A minibinder against a Streptomyces ANTAR domain

An arginine stands near the middle of this site, its long, positively charged side chain set among small and nonpolar residues on the target's helices. The target is an ANTAR domain-containing protein from Streptomyces, and the binder is a 78-residue miniprotein with a leading loop and two helices. Every structure and effect described here is computed, with each design judged at its predicted interface, and none is measured.

Target sequence: MLSKNRGDGAGKEFSHALGSHASVERATGVLHAVHGMSPAAGFEVLREVAQHTGLTLHSVAESVMAWALGGPLPEMVDQELNAAVRRRMPGDGTQQPG

Starting binder: PSPYLFRAYSPEERRRKVKRLIRYLEREIERTEDFASEQEEEASEAGDEELAREIRDAAEKVEREIEDFKERIEEQID

Modelled complex:
């Protein structure tokens, strides 16, 4: 079907990018509210959890949002989240070898 | 940290953290609208009304999703 295609890909690209970013931003907001970390630090925690669990960033974000709504956090996400947050806690004082 | 986020807090602490999250979400809605309005205006000035409409539709969908999440978070305060 022929249609007016000028900018057609740009609109879909914008929509997908906006939606994907917003989902992660909500999860970042949860970490910001709970731990008082900056939004940038919260985003890095989510990314680190995704890397260590093998889950997508989106899947981790969904788990964090469901957790905020009263659901349980999956065990592997919980473990990696705690580790990533602890790594960024001020006042630890302990340097990691390596 | 707790496997159940807001259940682990005292009612007073829960209220404070939930309000912090709500403020963050309100700022996210505002930033989304500011960005989308700028992009929508640029598209319209270029004569691409279909793109402008797609930008507006995407922004409204995202803003509604954030608003829905915010409302469900507010229910945690009780």
């Amino acid at each position: 079907m022929l249609s007016k295609n000028r900018g057609d890909g740009a609109g879909k690209e914008f929509s997908h990018a906006l939606g994907s970013h917003a989902s992660v931003e909500r999860a970042t907001g949860v970490l910001h509210a709970v731990h008082g970390m900056s939004p940038a630090a919260g985003f890095e925690v989510l990314r680190e959890v995704a890397q260590h669990t093998g889950l997508t960033l989106h899947s981790v974000a969904e788990s964090v949002m469901a957790w905020a709504l009263g659901g349980p956090l999956p065990e592997m996400v919980d473990q990696e989240l705690n580790a990533a947050v602890r790594r960024r806690m001020p006042g630890d004082g302990t340097q990691q070898p390596g | 940290p707790s496997p159940y986020l807001f259940r682990a807090y005292s009612p007073e602490e829960r209220r404070r953290k939930v309000k912090r999250l709500i403020r963050y979400l309100e700022r996210e809605i505002e930033r989304t609208e500011d960005f989308a309005s700028e992009q929508e205006e640029e598209a319209s000035e270029a004569g691409d009304e279909e793109l402008a409409r797609e930008i507006r539709d995407a922004a409204e969908k995202v803003e509604r999703e954030i608003e829905d999440f915010k409302e469900r978070i507010e229910e945690q305060i009780d």

That arginine is the target's Arg26. To one side lie the target's Phe14 and Leu18, and to the other Gly29, Val30, Ala33 and a patch running from Met65 to Leu69. Substitutions always refer to the binder, and each variant is built on the working design, the best so far. They arrive in threes, so individual causes can only be inferred.

The combination P1F, E28N and Q39F, compared with the starting design, is predicted to reduce affinity. Phe39 meets the target's Leu2, whereas glutamine lay against Phe14, and Asn28 only grazes the target's Glu25 and Arg26. Phe1 finds no lasting partner, so the added aromatic surface seems to buy little.

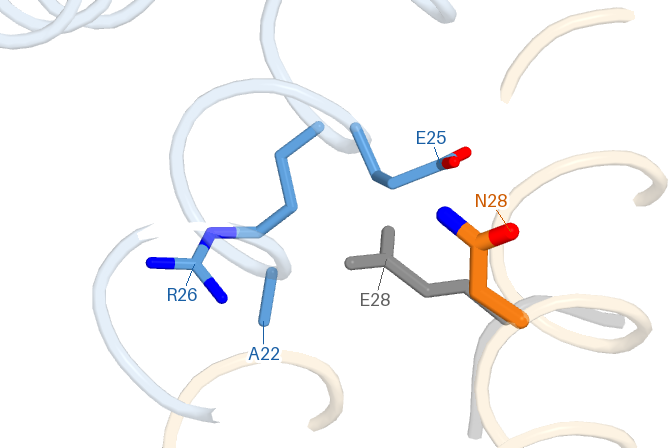
E28N near the target's Ala22, Glu25 and Arg26, with the old side chain gray, the new one orange and target residues blue. These views use one predicted model apiece and draw its polar contacts as dashes; the description keeps to bonds found in a majority of the models.

The binder with P1V, L21A and I66V falls far below the working design in predicted binding. Leu21 covered the target's Gly29, Val30 and Ala33, which alanine can hardly reach. Although Val66 settles against the target's Arg26, the pose shifts and the binder's Leu5 leaves its patch. Such small target residues probably need a sizeable side chain opposite them.

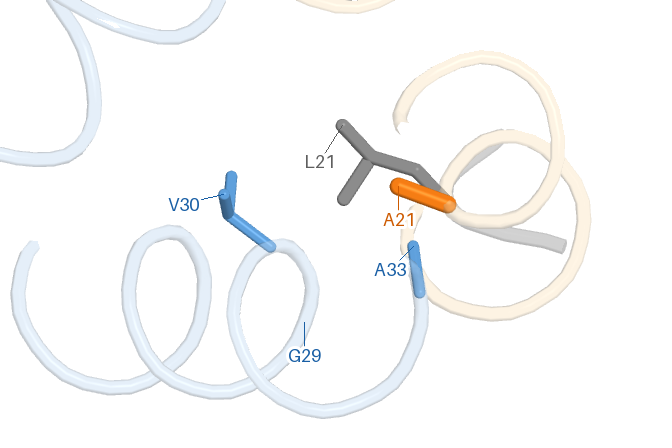
L21A facing the target's Gly29, Val30 and Ala33.

The predicted consequence of R20A, A58R and E65S is greatly weakened binding. Arg58 hydrogen-bonds to the backbone of the target's Ser15 but loses alanine's contact with Phe14, and the binder's Leu51 and Glu54 come away from the target. Ala20 gives up the target's His32, while Ser65 bonds to Arg26. Arginine may be too long for the close approach at position 58.

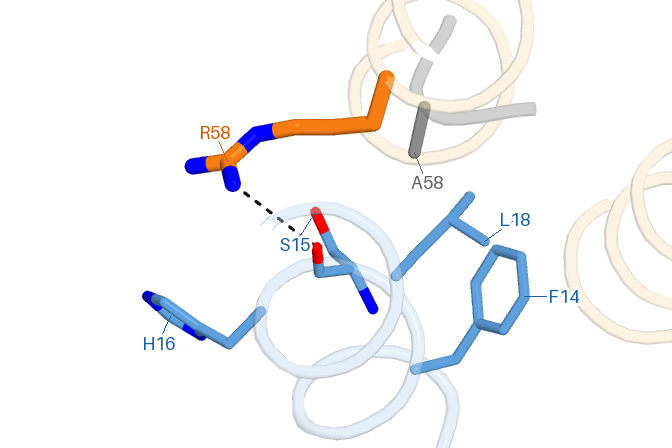
A58R beside the target's Phe14, Ser15, His16 and Leu18.

The R27Q, I55P and A59K changes sharply decrease the binder's computed affinity. Pro55 still meets the target's Phe14, Lys59 stays marginal at Leu18, and Gln27 drops a faint contact with His32. These contacts explain little, but proline lacks the backbone NH that a helix needs, and a distorted second helix could explain why the binder's Leu51 loses the target's Ala10.

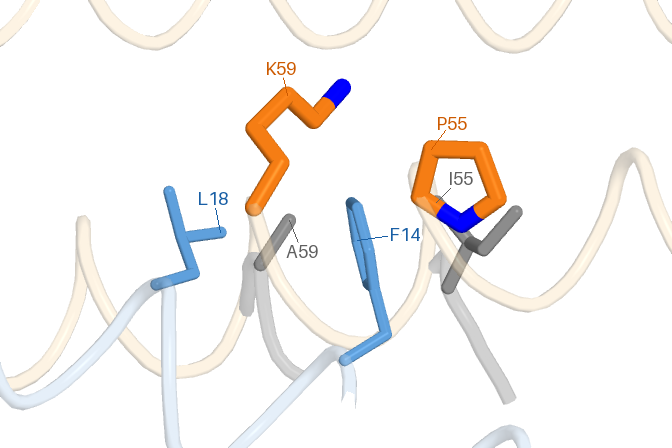
I55P and A59K near the target's Phe14 and Leu18.

Bearing K17A, R20Y and F69W, the binder is predicted to bind far less strongly, and its placement is too uncertain to read contacts from. Previously, Lys17 bonded to the backbone of the target's Val34, Arg20 lay along His32 and Ala33, and Phe69 nestled among Arg26, Val30, Met65 and Leu69. Tryptophan may overfill that space.

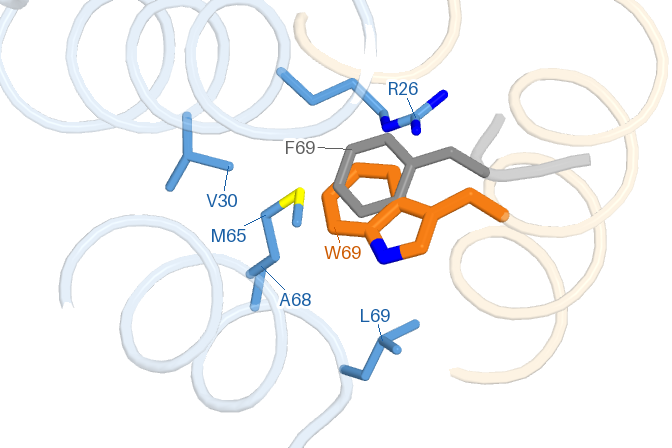
F69W with the target's Arg26, Val30, Met65, Ala68 and Leu69.

The set P1L, L21Y and Q76F is predicted to roughly preserve affinity. Tyr21 covers the same target residues as leucine and adds a hydrogen bond to the Arg26 backbone, while Phe76 rests against the target's Leu69. However, the binder's Tyr24 loses the target's Pro39 and its Phe69 loses Val30. Gains and losses may cancel, and the working design stays.

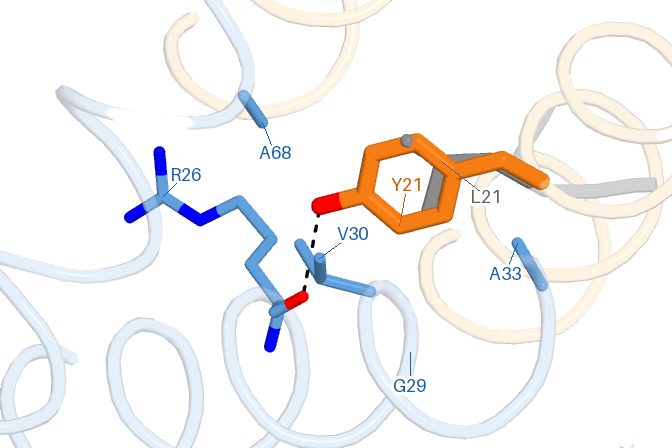
L21Y among the target's Arg26, Gly29, Val30, Ala33 and Ala68.

The binder with Y4H, R20S and Y24N about matches the working design in modelled binding. Asn24 trades tyrosine's contacts with the target's Glu25 and Pro39 for hydrogen bonds to His32 and the Gly29 backbone. His4 bonds to the backbone of the target's Gly70, and Ser20 keeps only Ala33. These positions appear to accept smaller polar residues, though none is carried forward.

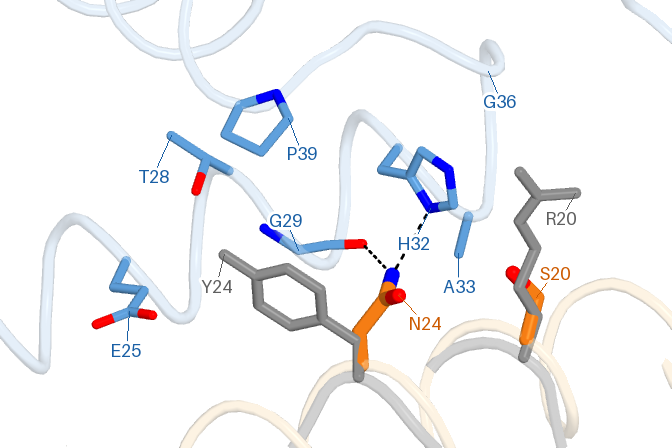
Y24N and R20S near the target's Glu25, Gly29, His32, Ala33 and Pro39.

With F6Y, E65Q and R72W, the expected consequence is much weaker binding, and no reliable arrangement emerges. Phe6 and Arg72 had rested on the target's Ala68 and Leu69 respectively, while Glu65 merely brushed Arg26. An extra hydroxyl or a bulky indole could disturb that nonpolar patch, but the cause remains unresolved.

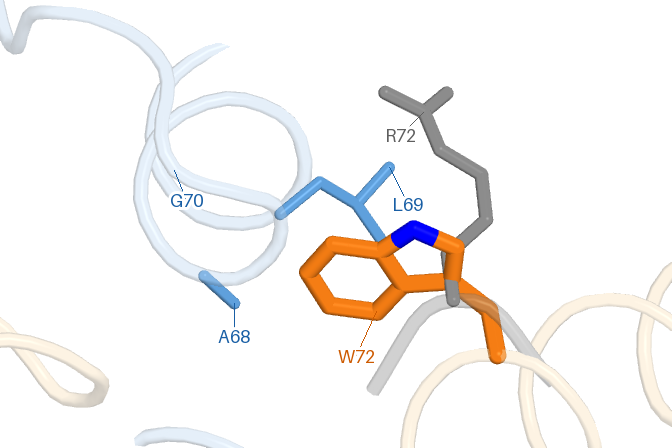
R72W beside the target's Ala68, Leu69 and Gly70.

Within the binder, S2I, L21R and A58L greatly decrease predicted affinity, again leaving its position in doubt. Ser2 had bonded to the target's Trp67 through its backbone, which isoleucine could also do. Likelier problems are the charge Arg21 would bring to the target's Val30 and Ala33, and the bulk Leu58 would add against Phe14 and Ser15.

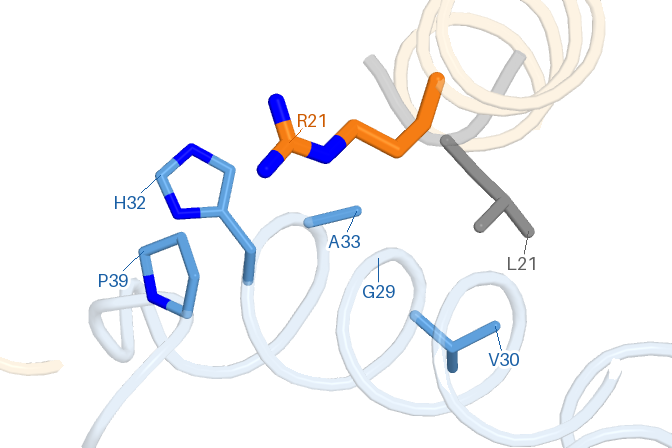
L21R near the target's Gly29, Val30, His32, Ala33 and Pro39.

Bearing Y24W, V62T and E63K, the binder is predicted to bind more strongly. Trp24 loses tyrosine's hydrogen bond to the target's Glu25 side chain but keeps the backbone one, and spreads across Thr28 as well as Gly29, His32 and Pro39. A broad ring plausibly suits the flat surface a glycine leaves. Thr62 retains the target's Leu18 but not Ala22, and Lys63 has no lasting contact. All three enter the working design.

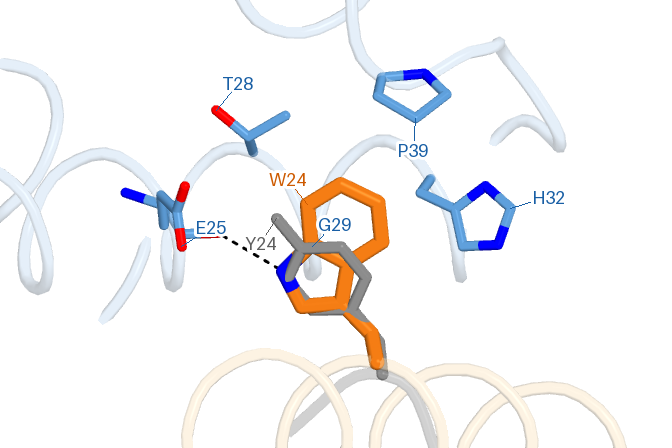
Y24W over the target's Glu25, Thr28, Gly29, His32 and Pro39.

The trio L5Y, F35W and F69G, compared with this new working design, is predicted to reduce affinity severely. Glycine removes the ring that met the target's Arg26, Met65 and Leu69. The pose shifts, with Tyr5 leaving the target's Val34 and Ala68 for His35, Leu81 and Asn82. Trp35 adds the target's Ala17, but that probably cannot repay an emptied central contact.

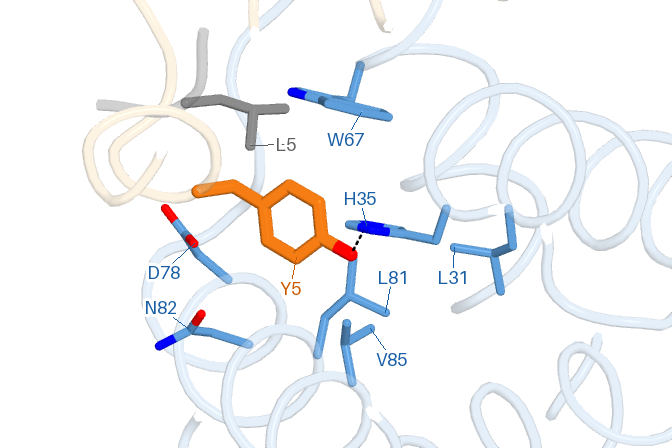
L5Y, with the old binder overlaid on the new pose, near the target's His35, Trp67, Leu81 and Asn82.

The binder with A36F, A59V and I73V badly underperforms the working design in the prediction. Phe36 reaches the target's Phe14 and Leu18, but the binder's Phe35 loses both and Gln39 loses Phe14, suggesting that the new ring displaces its neighbours. Val59 remains peripheral. Val73, a carbon shorter than isoleucine, leaves the target's Ala68 and only skims Leu69.

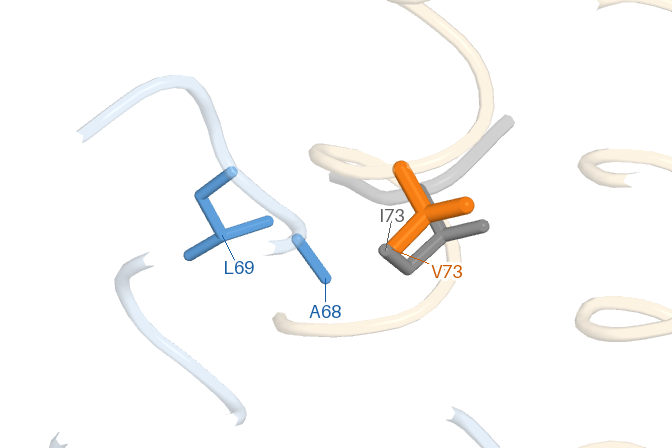
I73V opposite the target's Ala68 and Leu69.

The computed consequence of Y4H, L21Q and E28W is greatly weakened binding, without a trustworthy pose. His4 was tolerated earlier in different company, so suspicion falls on the others. Gln21 would put a polar amide where leucine met the target's Gly29 and Val30, and Trp28 may be too large beside Ala22 and Glu25.

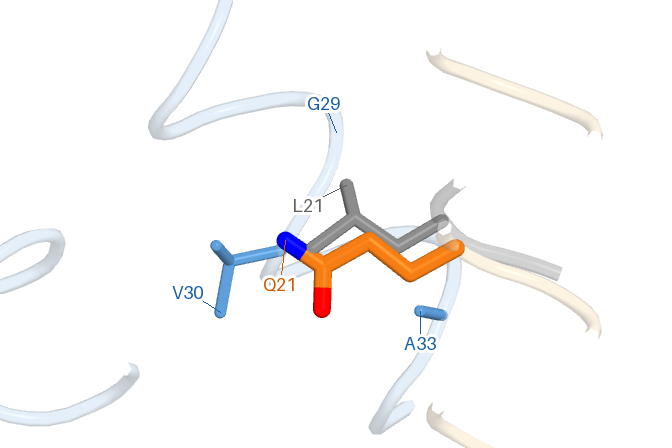
L21Q facing the target's Gly29, Val30 and Ala33.

Together, R20K, L25W and F69Y cause a steep decrease in predicted affinity. Tyr69 keeps phenylalanine's partners, and Trp25 gains the target's Met65 and a bond to the Arg26 backbone. Lys20, however, lacks arginine's bonds to the backbone of the target's His32 and Ala33, and the binder's Phe35 and Thr62 both lose Leu18. Extra bulk in the middle may lever that end away.

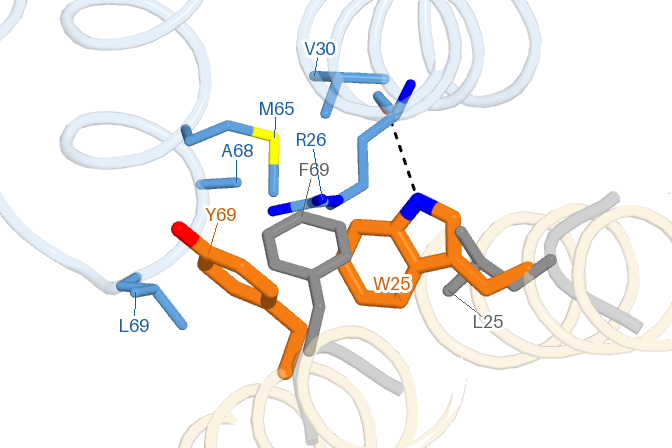
F69Y and L25W around the target's Arg26, Val30, Met65, Ala68 and Leu69.

Bearing Y9F, A36K and F69H, the binder is expected to bind much less strongly. His69 keeps the old partners and adds a hydrogen bond to the target's Arg26. Phe9 and Lys36 contribute little contact, and the binder's Thr32 loses the target's Leu18. The contacts hardly account for so large a drop, though burying a polar ring beside the target's Met65 and Leu69 may be costly.

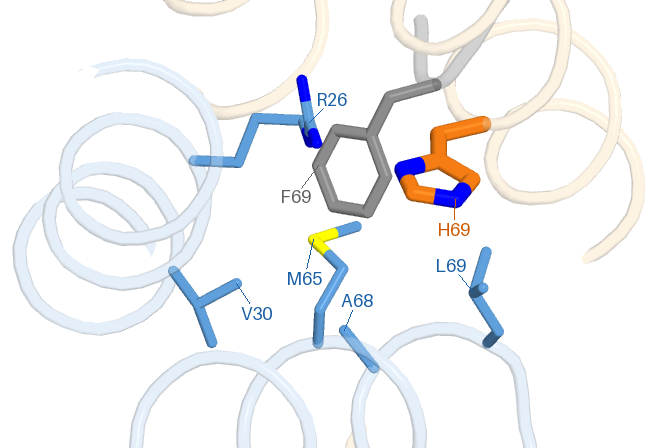
F69H among the target's Arg26, Val30, Met65, Ala68 and Leu69.

The combination Y4F, L21Y and A59W is predicted to reduce affinity. Tyr21 again bonds to the backbone of the target's Arg26, while Phe4 leaves Gly70 and Trp59 scarcely reaches Leu18. The binder's Phe6 loses the target's Ala68, and its Phe35 loses Leu18. Since Tyr21 earlier appeared in a neutral variant, its companions may be responsible.

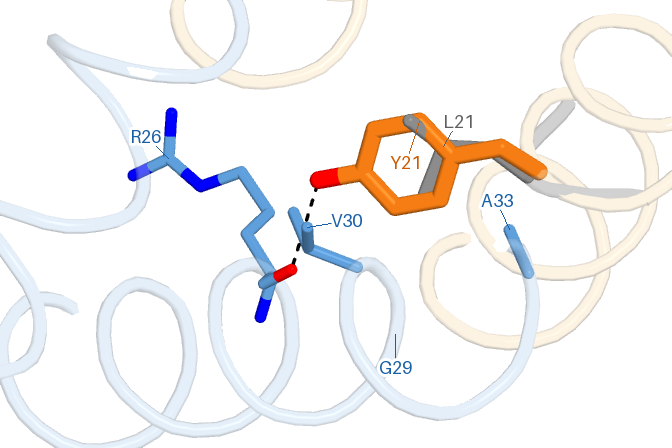
L21Y beside the target's Arg26, Gly29, Val30 and Ala33.

The binder with P1S, E28L and I66T is predicted to outbind the working design. Glu28 sat close to the target's Glu25, negative against negative. Leucine removes that repulsion and lies along Glu25 and Arg26. Asparagine and tryptophan also removed the charge, in variants that lost ground, so a medium nonpolar shape may matter too. Thr66 keeps isoleucine's contact with the target's Arg26 and adds a hydrogen bond, while the Ser1 backbone bonds to Asn82. Although Trp24 loses the target's Thr28 and His32, all three substitutions are carried forward.

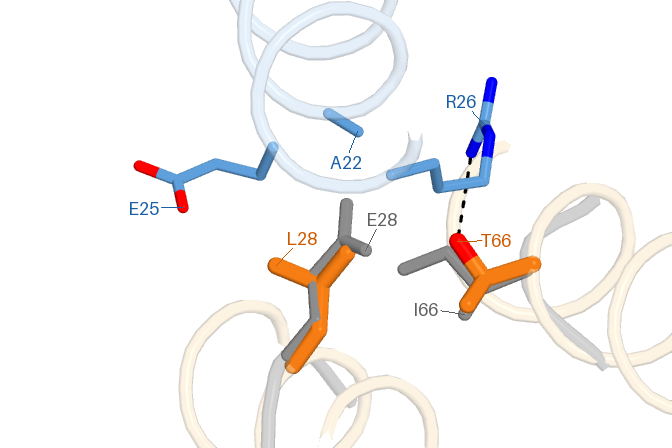
E28L and I66T near the target's Ala22, Glu25 and Arg26.

For L21D, A58G and E65K, the predicted consequence is weakened binding. Asp21 abandons the target's Gly29 and Val30 to bond with His32, Gly58 loses Phe14, and Lys65 remains on the fringe of Arg26. The pose shifts, pulling the binder's Leu5 off the target's Val34, Trp67 and Ala68. The lost nonpolar contacts probably helped hold the original alignment.

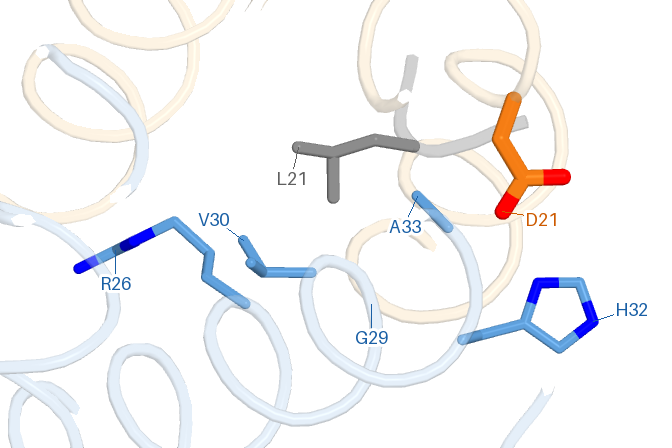
L21D near the target's Arg26, Gly29, Val30, His32 and Ala33.

The best design overall carries P1S, Y24W, E28L, V62T, E63K and I66T. It is predicted to bind better than the start, and its interface is modelled with confidence.

Final binder: SSPYLFRAYSPEERRRKVKRLIRWLERLIERTEDFASEQEEEASEAGDEELAREIRDAAEKTKRETEDFKERIEEQID

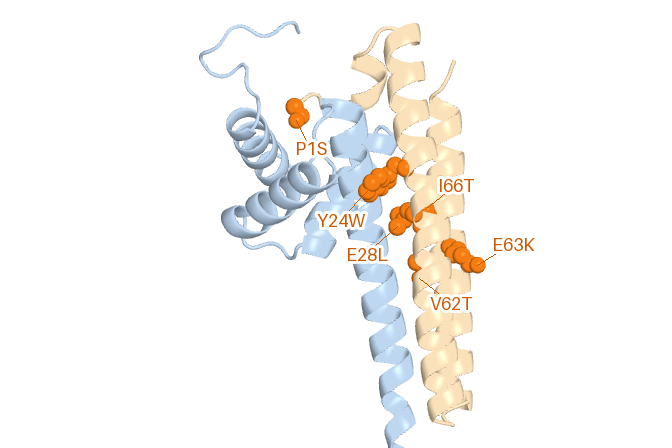
The final complex, with the target pale blue, the binder pale orange and side chains that differ from the start as orange spheres.

The predictions favor a nonpolar centre with closely fitted side chains. The binder's Phe69 sits among the target's Arg26, Val30, Met65 and Leu69, and every variant replacing it fared much worse, though always alongside other changes. Position 21 suits leucine, or possibly tyrosine, over the target's Gly29 and Val30. The binder's Leu5, Phe6 and Ile73 cover the patch around the target's Ala68, while Phe35, Ile55 and a small Ala58 surround the target's Phe14.

Around the target's Glu25 and Arg26, the models favor a broad aromatic at binder position 24, leucine at 28 and threonine's small hydroxyl-bearing side chain at 66, with the binder's Arg31 forming a salt bridge to Glu25. They argue against tiny, charged or strongly polar residues at 21, bulk at 58 and proline within the second helix. They also caution against new hydrogen bonds or larger rings that come at the expense of existing nonpolar contacts.